# Designing a nanobody against bacterial ribosomal protein uS15

This site on the small ribosomal subunit protein uS15 mixes exposed aliphatic side chains with arginines, asparagines, a lysine and a glutamate. A binder has to cover the greasy patches while leaving those polar groups with partners or access to water.

Target sequence: MEKARKEQLIREYATHEGDTGSPEVQVALLTERINHLNEHLKEHKKDHHSRRGLLMMVGKRRGLLNYLKEHDIERYRSLIKRLGLRK

Starting nanobody: QVQLQESGGGLVQAGGSLRLSCTTSGFISSSDVISWFRQAPGEEREFVGAIILRYDLTDYADSVKGRFTISRDNAKNTFYLQMNSLKTEDTAVYYCAKIDDEYGGLKPENYDYWGQGTQVTVSS

This is the structural model for those sequences.
Amino acid sequence: MEKARKEQLIREYATHEGDTGSPEVQVALLTERINHLNEHLKEHKKDHHSRRGLLMMVGKRRGLLNYLKEHDIERYRSLIKRLGLRK
Amino acid sequence: QVQLQESGGGLVQAGGSLRLSCTTSGFISSSDVISWFRQAPGEEREFVGAIILRYDLTDYADSVKGRFTISRDNAKNTFYLQMNSLKTEDTAVYYCAKIDDEYGGLKPENYDYWGQGTQVTVSS
């Protein structure tokens, strides 16, 4: 992920000034990486290293989202909607 | 409505192998997660493994990693749990389950659909 794109996502999903590590920011960054890696794997199906990395990121995002859902359902719903993660 | 039906359980000697099947009816979406759980007498249901359909990813509990493999056959609407190098501690009722929300936790309470279970007994 390019530095400028990362900085854009941090600014967009920050919950307060200087926020670089909230669930919202972390999930936004993970979602960008997950989507990129998933597209890569469509063309490189035998790249098992990258597939393991995808599994780790999907699991981390799930943990952060579940934490948010259990502690602040409105932030969870807002984040899911903003990222287009609704099914 | 989705229905799940497990089959393939039975009695097997330690060190042996067994393949469980989970046949699904109804709609299965790419946002779904299909998981295997197991429950020994007097214990809570324990996560065994999952297949995350959107990414075609499998994940396993540490206790079964390297021995168990989840796969699917879309033509038969069936998910498999291949169990190798079985141990007596693998003895349990095995359930397949589906959750509609790939972003939720993989705890039993979050799963919307469950099969009736199939008994696996590993003898020494």

All structures and outcomes here come from computed models of the complex, not from measurements. Numbering is sequential along each chain. Each design is compared with the baseline, the best so far, and all replacements are in the nanobody.

1. What does Asp56Pro do in CDR2? Result: The predicted effect is strongly negative. The Asp56 backbone hydrogen-bonds to target Arg51, whereas the variant has no reliable pose. Proline's ring may prevent the loop shape that this bond needs.

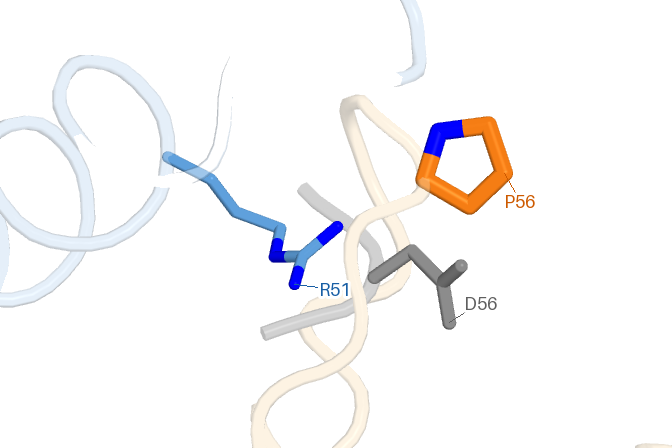
Asp56Pro beside target Arg51, with the old side chain gray, the new one orange and the target blue. Here and below, any dashes link polar atoms that lie close in one sampled model; the text goes by what most predictions agree on, which may be fewer bonds.

2. How does Tyr55Gly, next door, fare? Result: It comes out far behind in the prediction. Tyr55 rests against target Ile34, Asn38, Leu54 and Val58 and hydrogen-bonds to Arg61. Glycine offers neither ring nor hydroxyl, which probably explains why no convincing complex emerges.

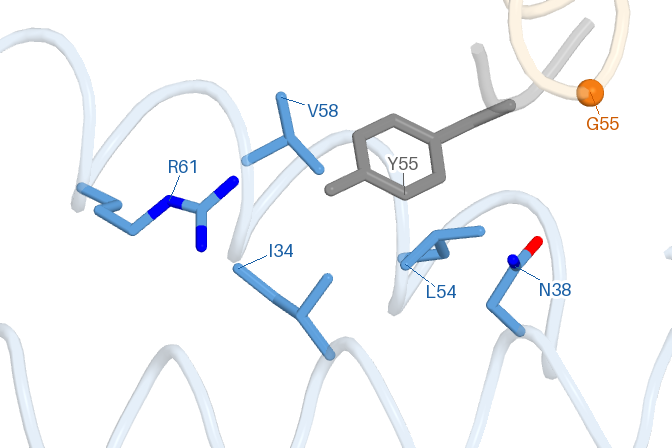
Tyr55Gly overlaid on the baseline pose, with target Ile34, Asn38, Leu54, Val58 and Arg61.

3. What follows from Ser31Asp, Ile52Tyr, Asp100Glu and Leu106Pro, spread over all three CDRs? Result: The set is predicted to destabilize the complex. In the baseline, Asp100 holds target Lys87 and Leu106 lies against target Arg62, while the other two only graze the surface. The new pose is uncertain, so no single cause can be assigned.

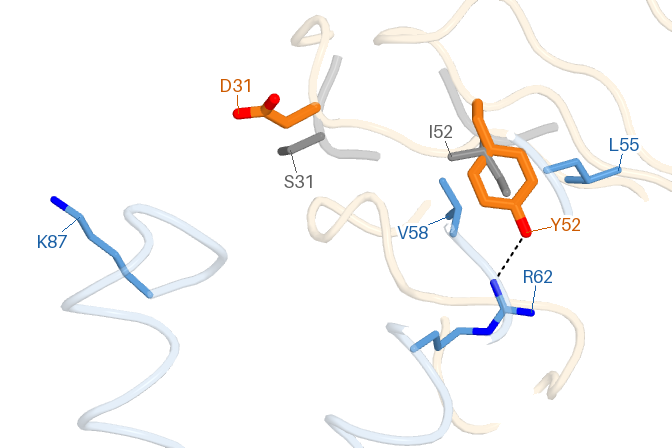
Ile52Tyr and Ser31Asp with target Leu55, Val58, Arg62 and Lys87.

4. What happens with Tyr55Phe, which removes only a hydroxyl? Result: It is predicted to destabilize the complex greatly. The ring remains, yet the nanobody cannot be placed with confidence. This suggests that the hydroxyl matters, probably through the hydrogen bond to target Arg61.

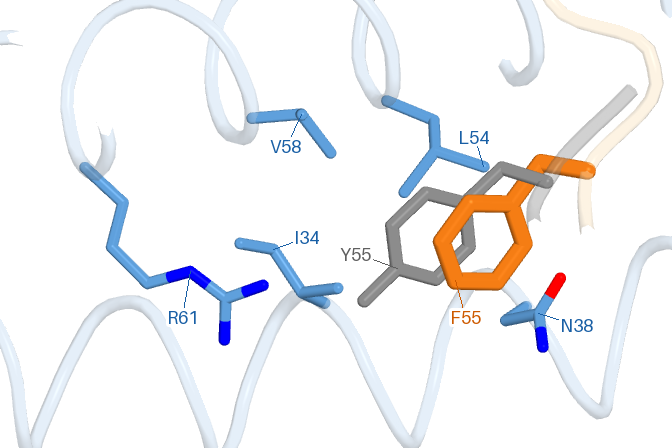
Tyr55Phe overlaid on the baseline pose, with target Ile34, Leu54, Val58 and Arg61.

5. How does Leu57Pro affect CDR2? Result: The design falls far behind in the prediction. Leu57 covers target Arg51, Leu54 and Leu55, a largely hydrophobic match. Proline gives no dependable pose, perhaps because it shortens that reach and constrains the backbone.

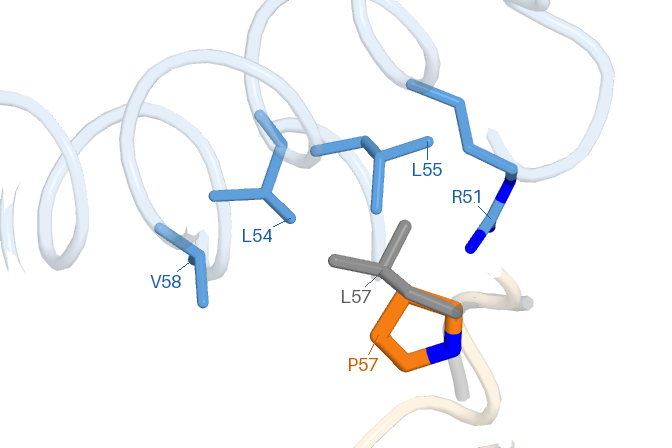
Leu57Pro overlaid on the baseline pose, with target Arg51, Leu54, Leu55 and Val58.

6. What about Ser31Ile, Asp100Ser, Asp101Pro and Leu106Arg? Result: Their predicted effect is strongly negative. Proline removes the side chain of Asp101, a hydrogen-bond partner of target Tyr76. Losing two acids and adding an arginine may also suit this basic surface poorly, though there is no trustworthy pose to check.

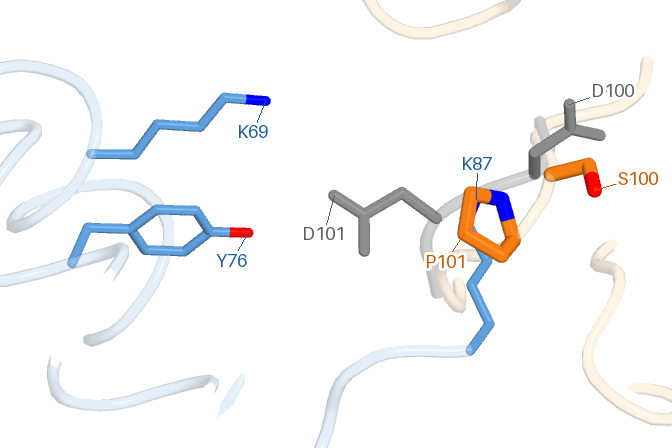
Asp101Pro and Asp100Ser overlaid on the baseline pose, with target Lys69, Tyr76 and Lys87.

7. Where do Ser31Thr, Ile34Val, Ile99Gln and Leu106Pro lead? Result: This design comes out far behind in the prediction, with its placement unresolved. Nanobody Ile34 and Ile99 make no steady target contact, so they may support the loops from within. Losing Leu106 against target Arg62 could also contribute.

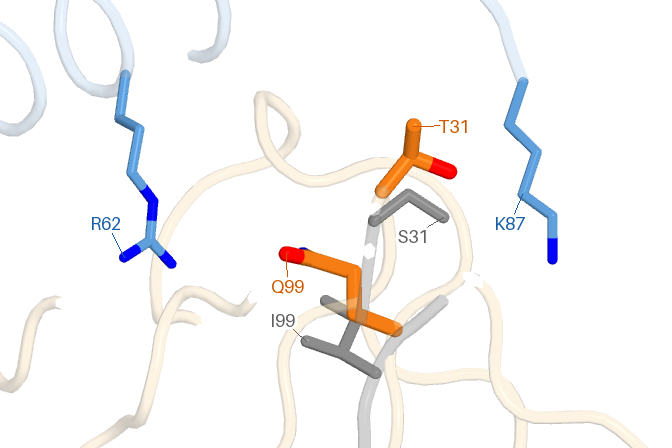
Ser31Thr and Ile99Gln with target Arg62 and Lys87.

8. What does Asp59Gly do in CDR2? Result: It is predicted to destabilize the complex severely. Asp59 leans on target Leu55, and glycine yields no clear binding arrangement. Lost packing and a looser backbone are both plausible causes.

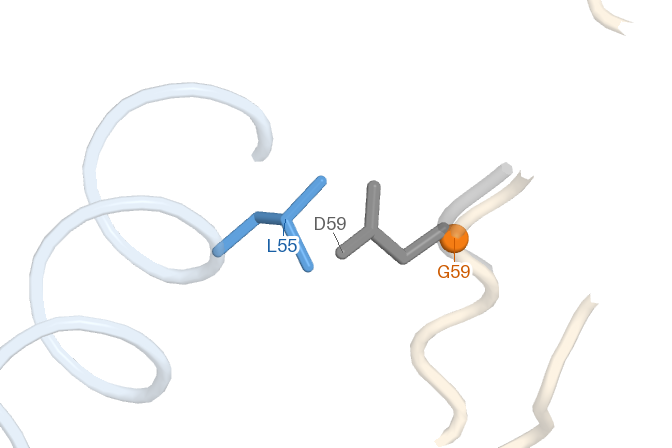
Asp59Gly beside target Leu55.

9. How do Tyr55His, Asp59Leu, Asp100Lys and Tyr103Val fare together? Result: The predicted effect is strongly negative. Both interface tyrosines go, including Tyr103, which touches target Arg61, Leu65, Ile80 and Leu85. The new Lys100 might also repel target Lys87, but the pose is too uncertain to tell.

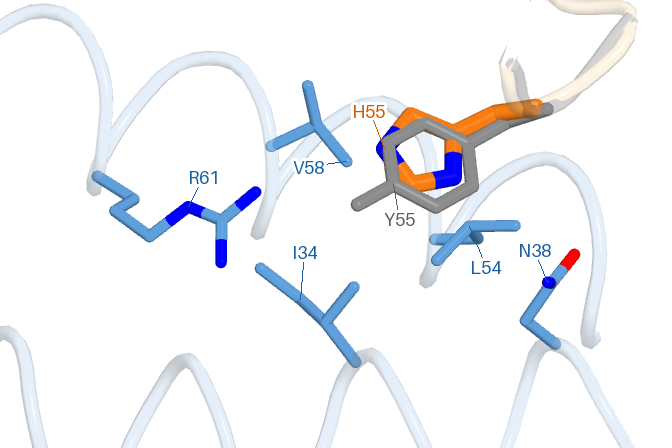
Tyr55His overlaid on the baseline pose, with target Ile34, Leu54, Val58 and Arg61.

10. What comes of Thr58Tyr, Asp100Glu, Tyr103Val and Leu106Trp? Result: The predicted effect is about neutral, and the baseline stays. Val103 gives up tyrosine's broad packing and its hydrogen bond to the target Leu85 backbone, while bonds to target Tyr76 and Arg62 also vanish. Trp106 still covers Arg62. New salt bridges, from Glu100 to target Lys87 and Glu102 to target Arg61, may offset the losses.

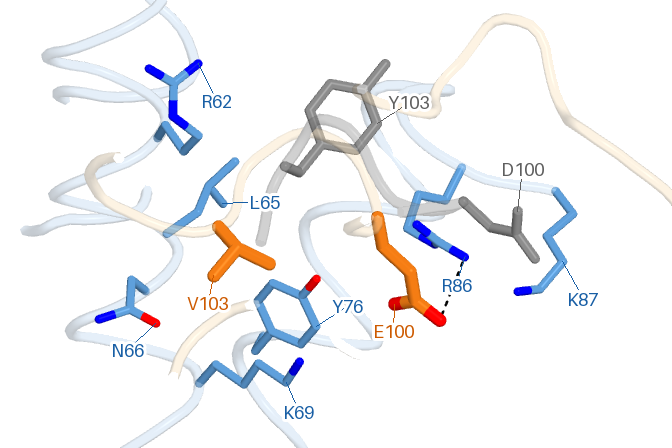
Tyr103Val and Asp100Glu with target Arg62, Leu65, Asn66, Lys69 and Lys87.

11. What about Thr58Tyr, Asp101Asn, Gly105Glu and Leu106His? Result: The design comes out ahead in the prediction, and all four replacements enter the baseline. Glu105 adds packing against target Arg62 and Asn66, despite the like charge of nearby Glu70. Asn101 loses the hydrogen bond to target Tyr76, and Tyr58 and His106 make only glancing contact. Gly104 takes over from Glu102 in bonding to Arg62 through the backbone, and Leu57 shifts from target Arg51 to Val58. The added packing may help, but no replacement is tested alone.

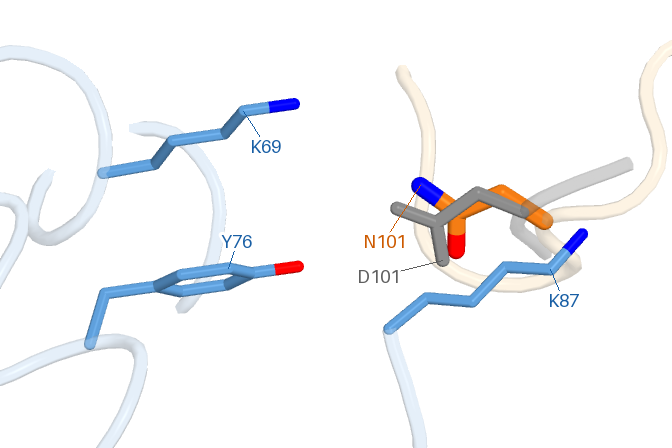
Asp101Asn with target Lys69, Tyr76 and Lys87.

12. What does His106Phe do in CDR3? Result: It is predicted to stabilize the complex and is carried forward. Histidine only brushes target Arg62, whereas phenylalanine settles against it. A nonpolar aromatic face probably suits arginine's long chain and flat, charged tip.

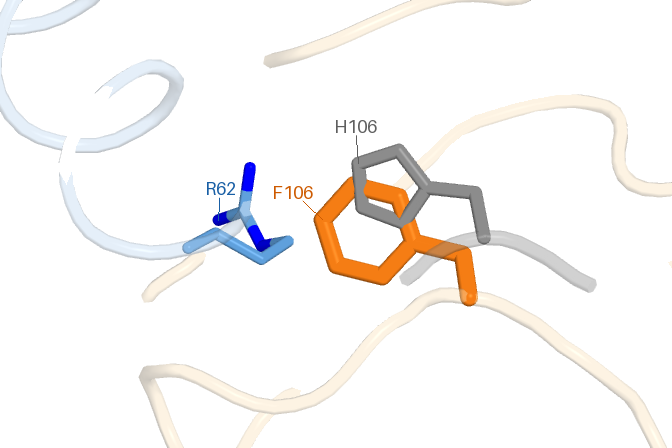
His106Phe beside target Arg62.

13. How do Arg54Lys, Glu105Pro, Phe106Pro and Lys107Arg perform? Result: They come out far behind in the prediction. Pro105 lacks the hydrogen bond that Glu105 now makes to target Asn66, and Pro106 scarcely reaches target Arg62. Position 54 stays peripheral. The losses, perhaps with loop strain, seem to outweigh new salt bridges from Arg107 to target Glu70 and from Asp59 to Arg62.

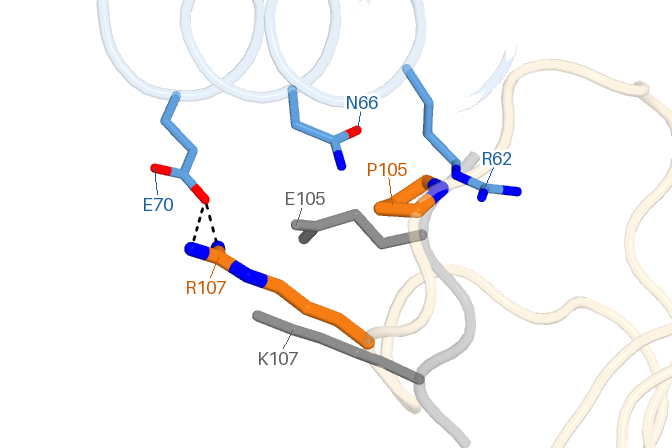
Glu105Pro and Lys107Arg with target Arg62, Asn66 and Glu70.

14. What if Arg54Lys, Glu105Pro and Phe106Pro come with Glu102Asp? Result: The predicted effect is again strongly negative. Asp102 gains a salt bridge to target Arg61, but the same contacts at 105 and 106 are lost, and Leu57 leaves target Val58. The shared prolines are the likeliest cause, though Arg54Lys is also in both designs.

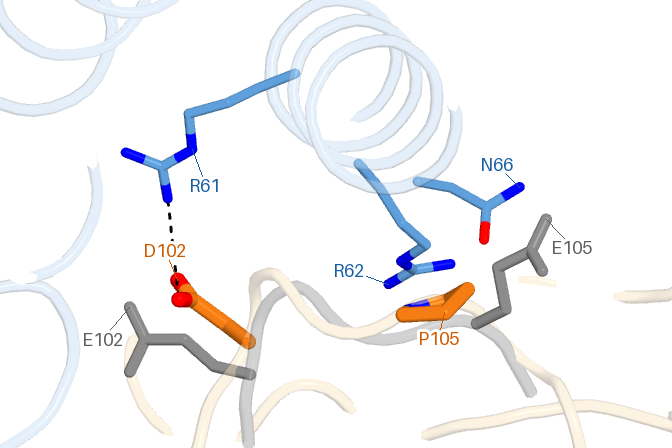
Glu105Pro and Glu102Asp with target Arg61, Arg62 and Asn66.

15. What follows from Arg54Leu, Tyr55Phe, Tyr103Trp and Glu105Gln? Result: They are predicted to destabilize the complex greatly, leaving no credible pose. Both interface tyrosines lose their hydroxyls, the likely partners of target Arg61 and the Leu85 backbone. Given design 4, Tyr55Phe could be enough to explain this.

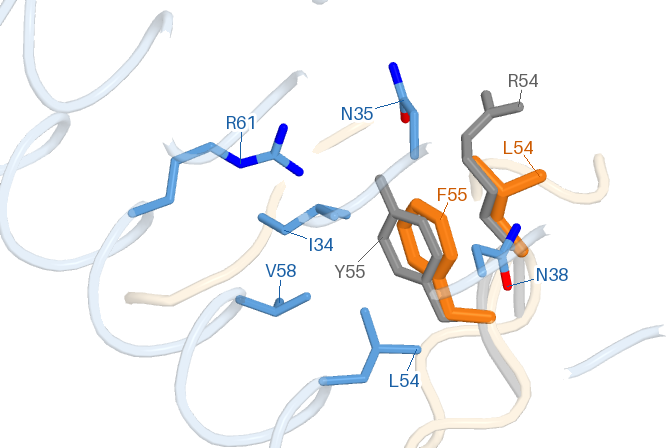
Tyr55Phe and Arg54Leu overlaid on the baseline pose, with target Ile34, Asn35, Asn38 and Arg61.

16. Where do Ile52Thr, Asp56Ile, Tyr58Trp and Gly104Lys lead? Result: The design lands far behind in the prediction. Baseline Asp56 and Gly104 make backbone hydrogen bonds to target Arg51 and Arg62, respectively. Branched isoleucine or long, positive lysine might upset that geometry, although no firm pose shows it.

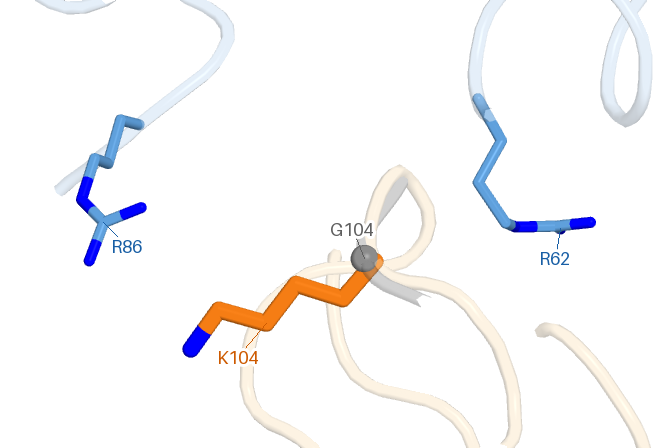
Gly104Lys with target Arg62 and Arg86.

17. How do Tyr55Ile, Asp56Trp, Leu57Tyr and Gly104Thr fare? Result: Their predicted effect is strongly negative, and the docking is uncertain. They rewrite the CDR2 stretch that covers target Leu54 and Val58, and add bulk near target Arg62. Losing Tyr55 is a likely contributor.

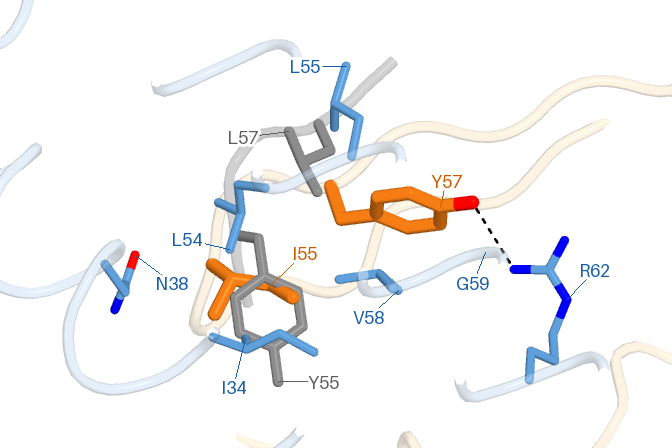
Tyr55Ile and Leu57Tyr with target Ile34, Asn38, Leu54, Leu55 and Val58.

The overall best is design 12, carrying Thr58Tyr, Asp101Asn, Gly105Glu and Leu106Phe. It comes out far ahead of the start in the prediction, with moderate confidence in its modelled interface.

Final sequence: QVQLQESGGGLVQAGGSLRLSCTTSGFISSSDVISWFRQAPGEEREFVGAIILRYDLYDYADSVKGRFTISRDNAKNTFYLQMNSLKTEDTAVYYCAKIDNEYGEFKPENYDYWGQGTQVTVSS

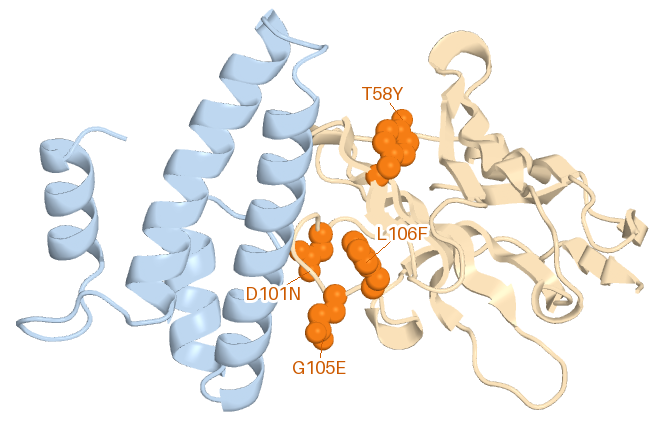
The final complex, with the target pale blue, the nanobody pale orange and the changed side chains as orange spheres.

What does this target want from a binder? In CDR2, the predictions favor tyrosine at 55, with its ring on the hydrophobic patch and a hydrogen bond to target Arg61. They also favor keeping Asp56 with its backbone bond, aliphatic Leu57, and Asp59 against target Leu55.

In CDR3, they favor phenylalanine at 106 against target Arg62, the only gain traced to a single replacement. The best model also has Asp100 against target Lys87, a small Gly104, and a polar Glu105 reaching target Asn66. Tyr103 covers target Leu65 and Leu85, though its loss appears possible to offset.

The predictions disfavor proline at 56 or 57, glycine at 59 and any tested substitute for Tyr55. Designs with proline in CDR3 also fall behind, always in combination with other changes, and added salt bridges do not rescue those that lose the contacts at 105 and 106.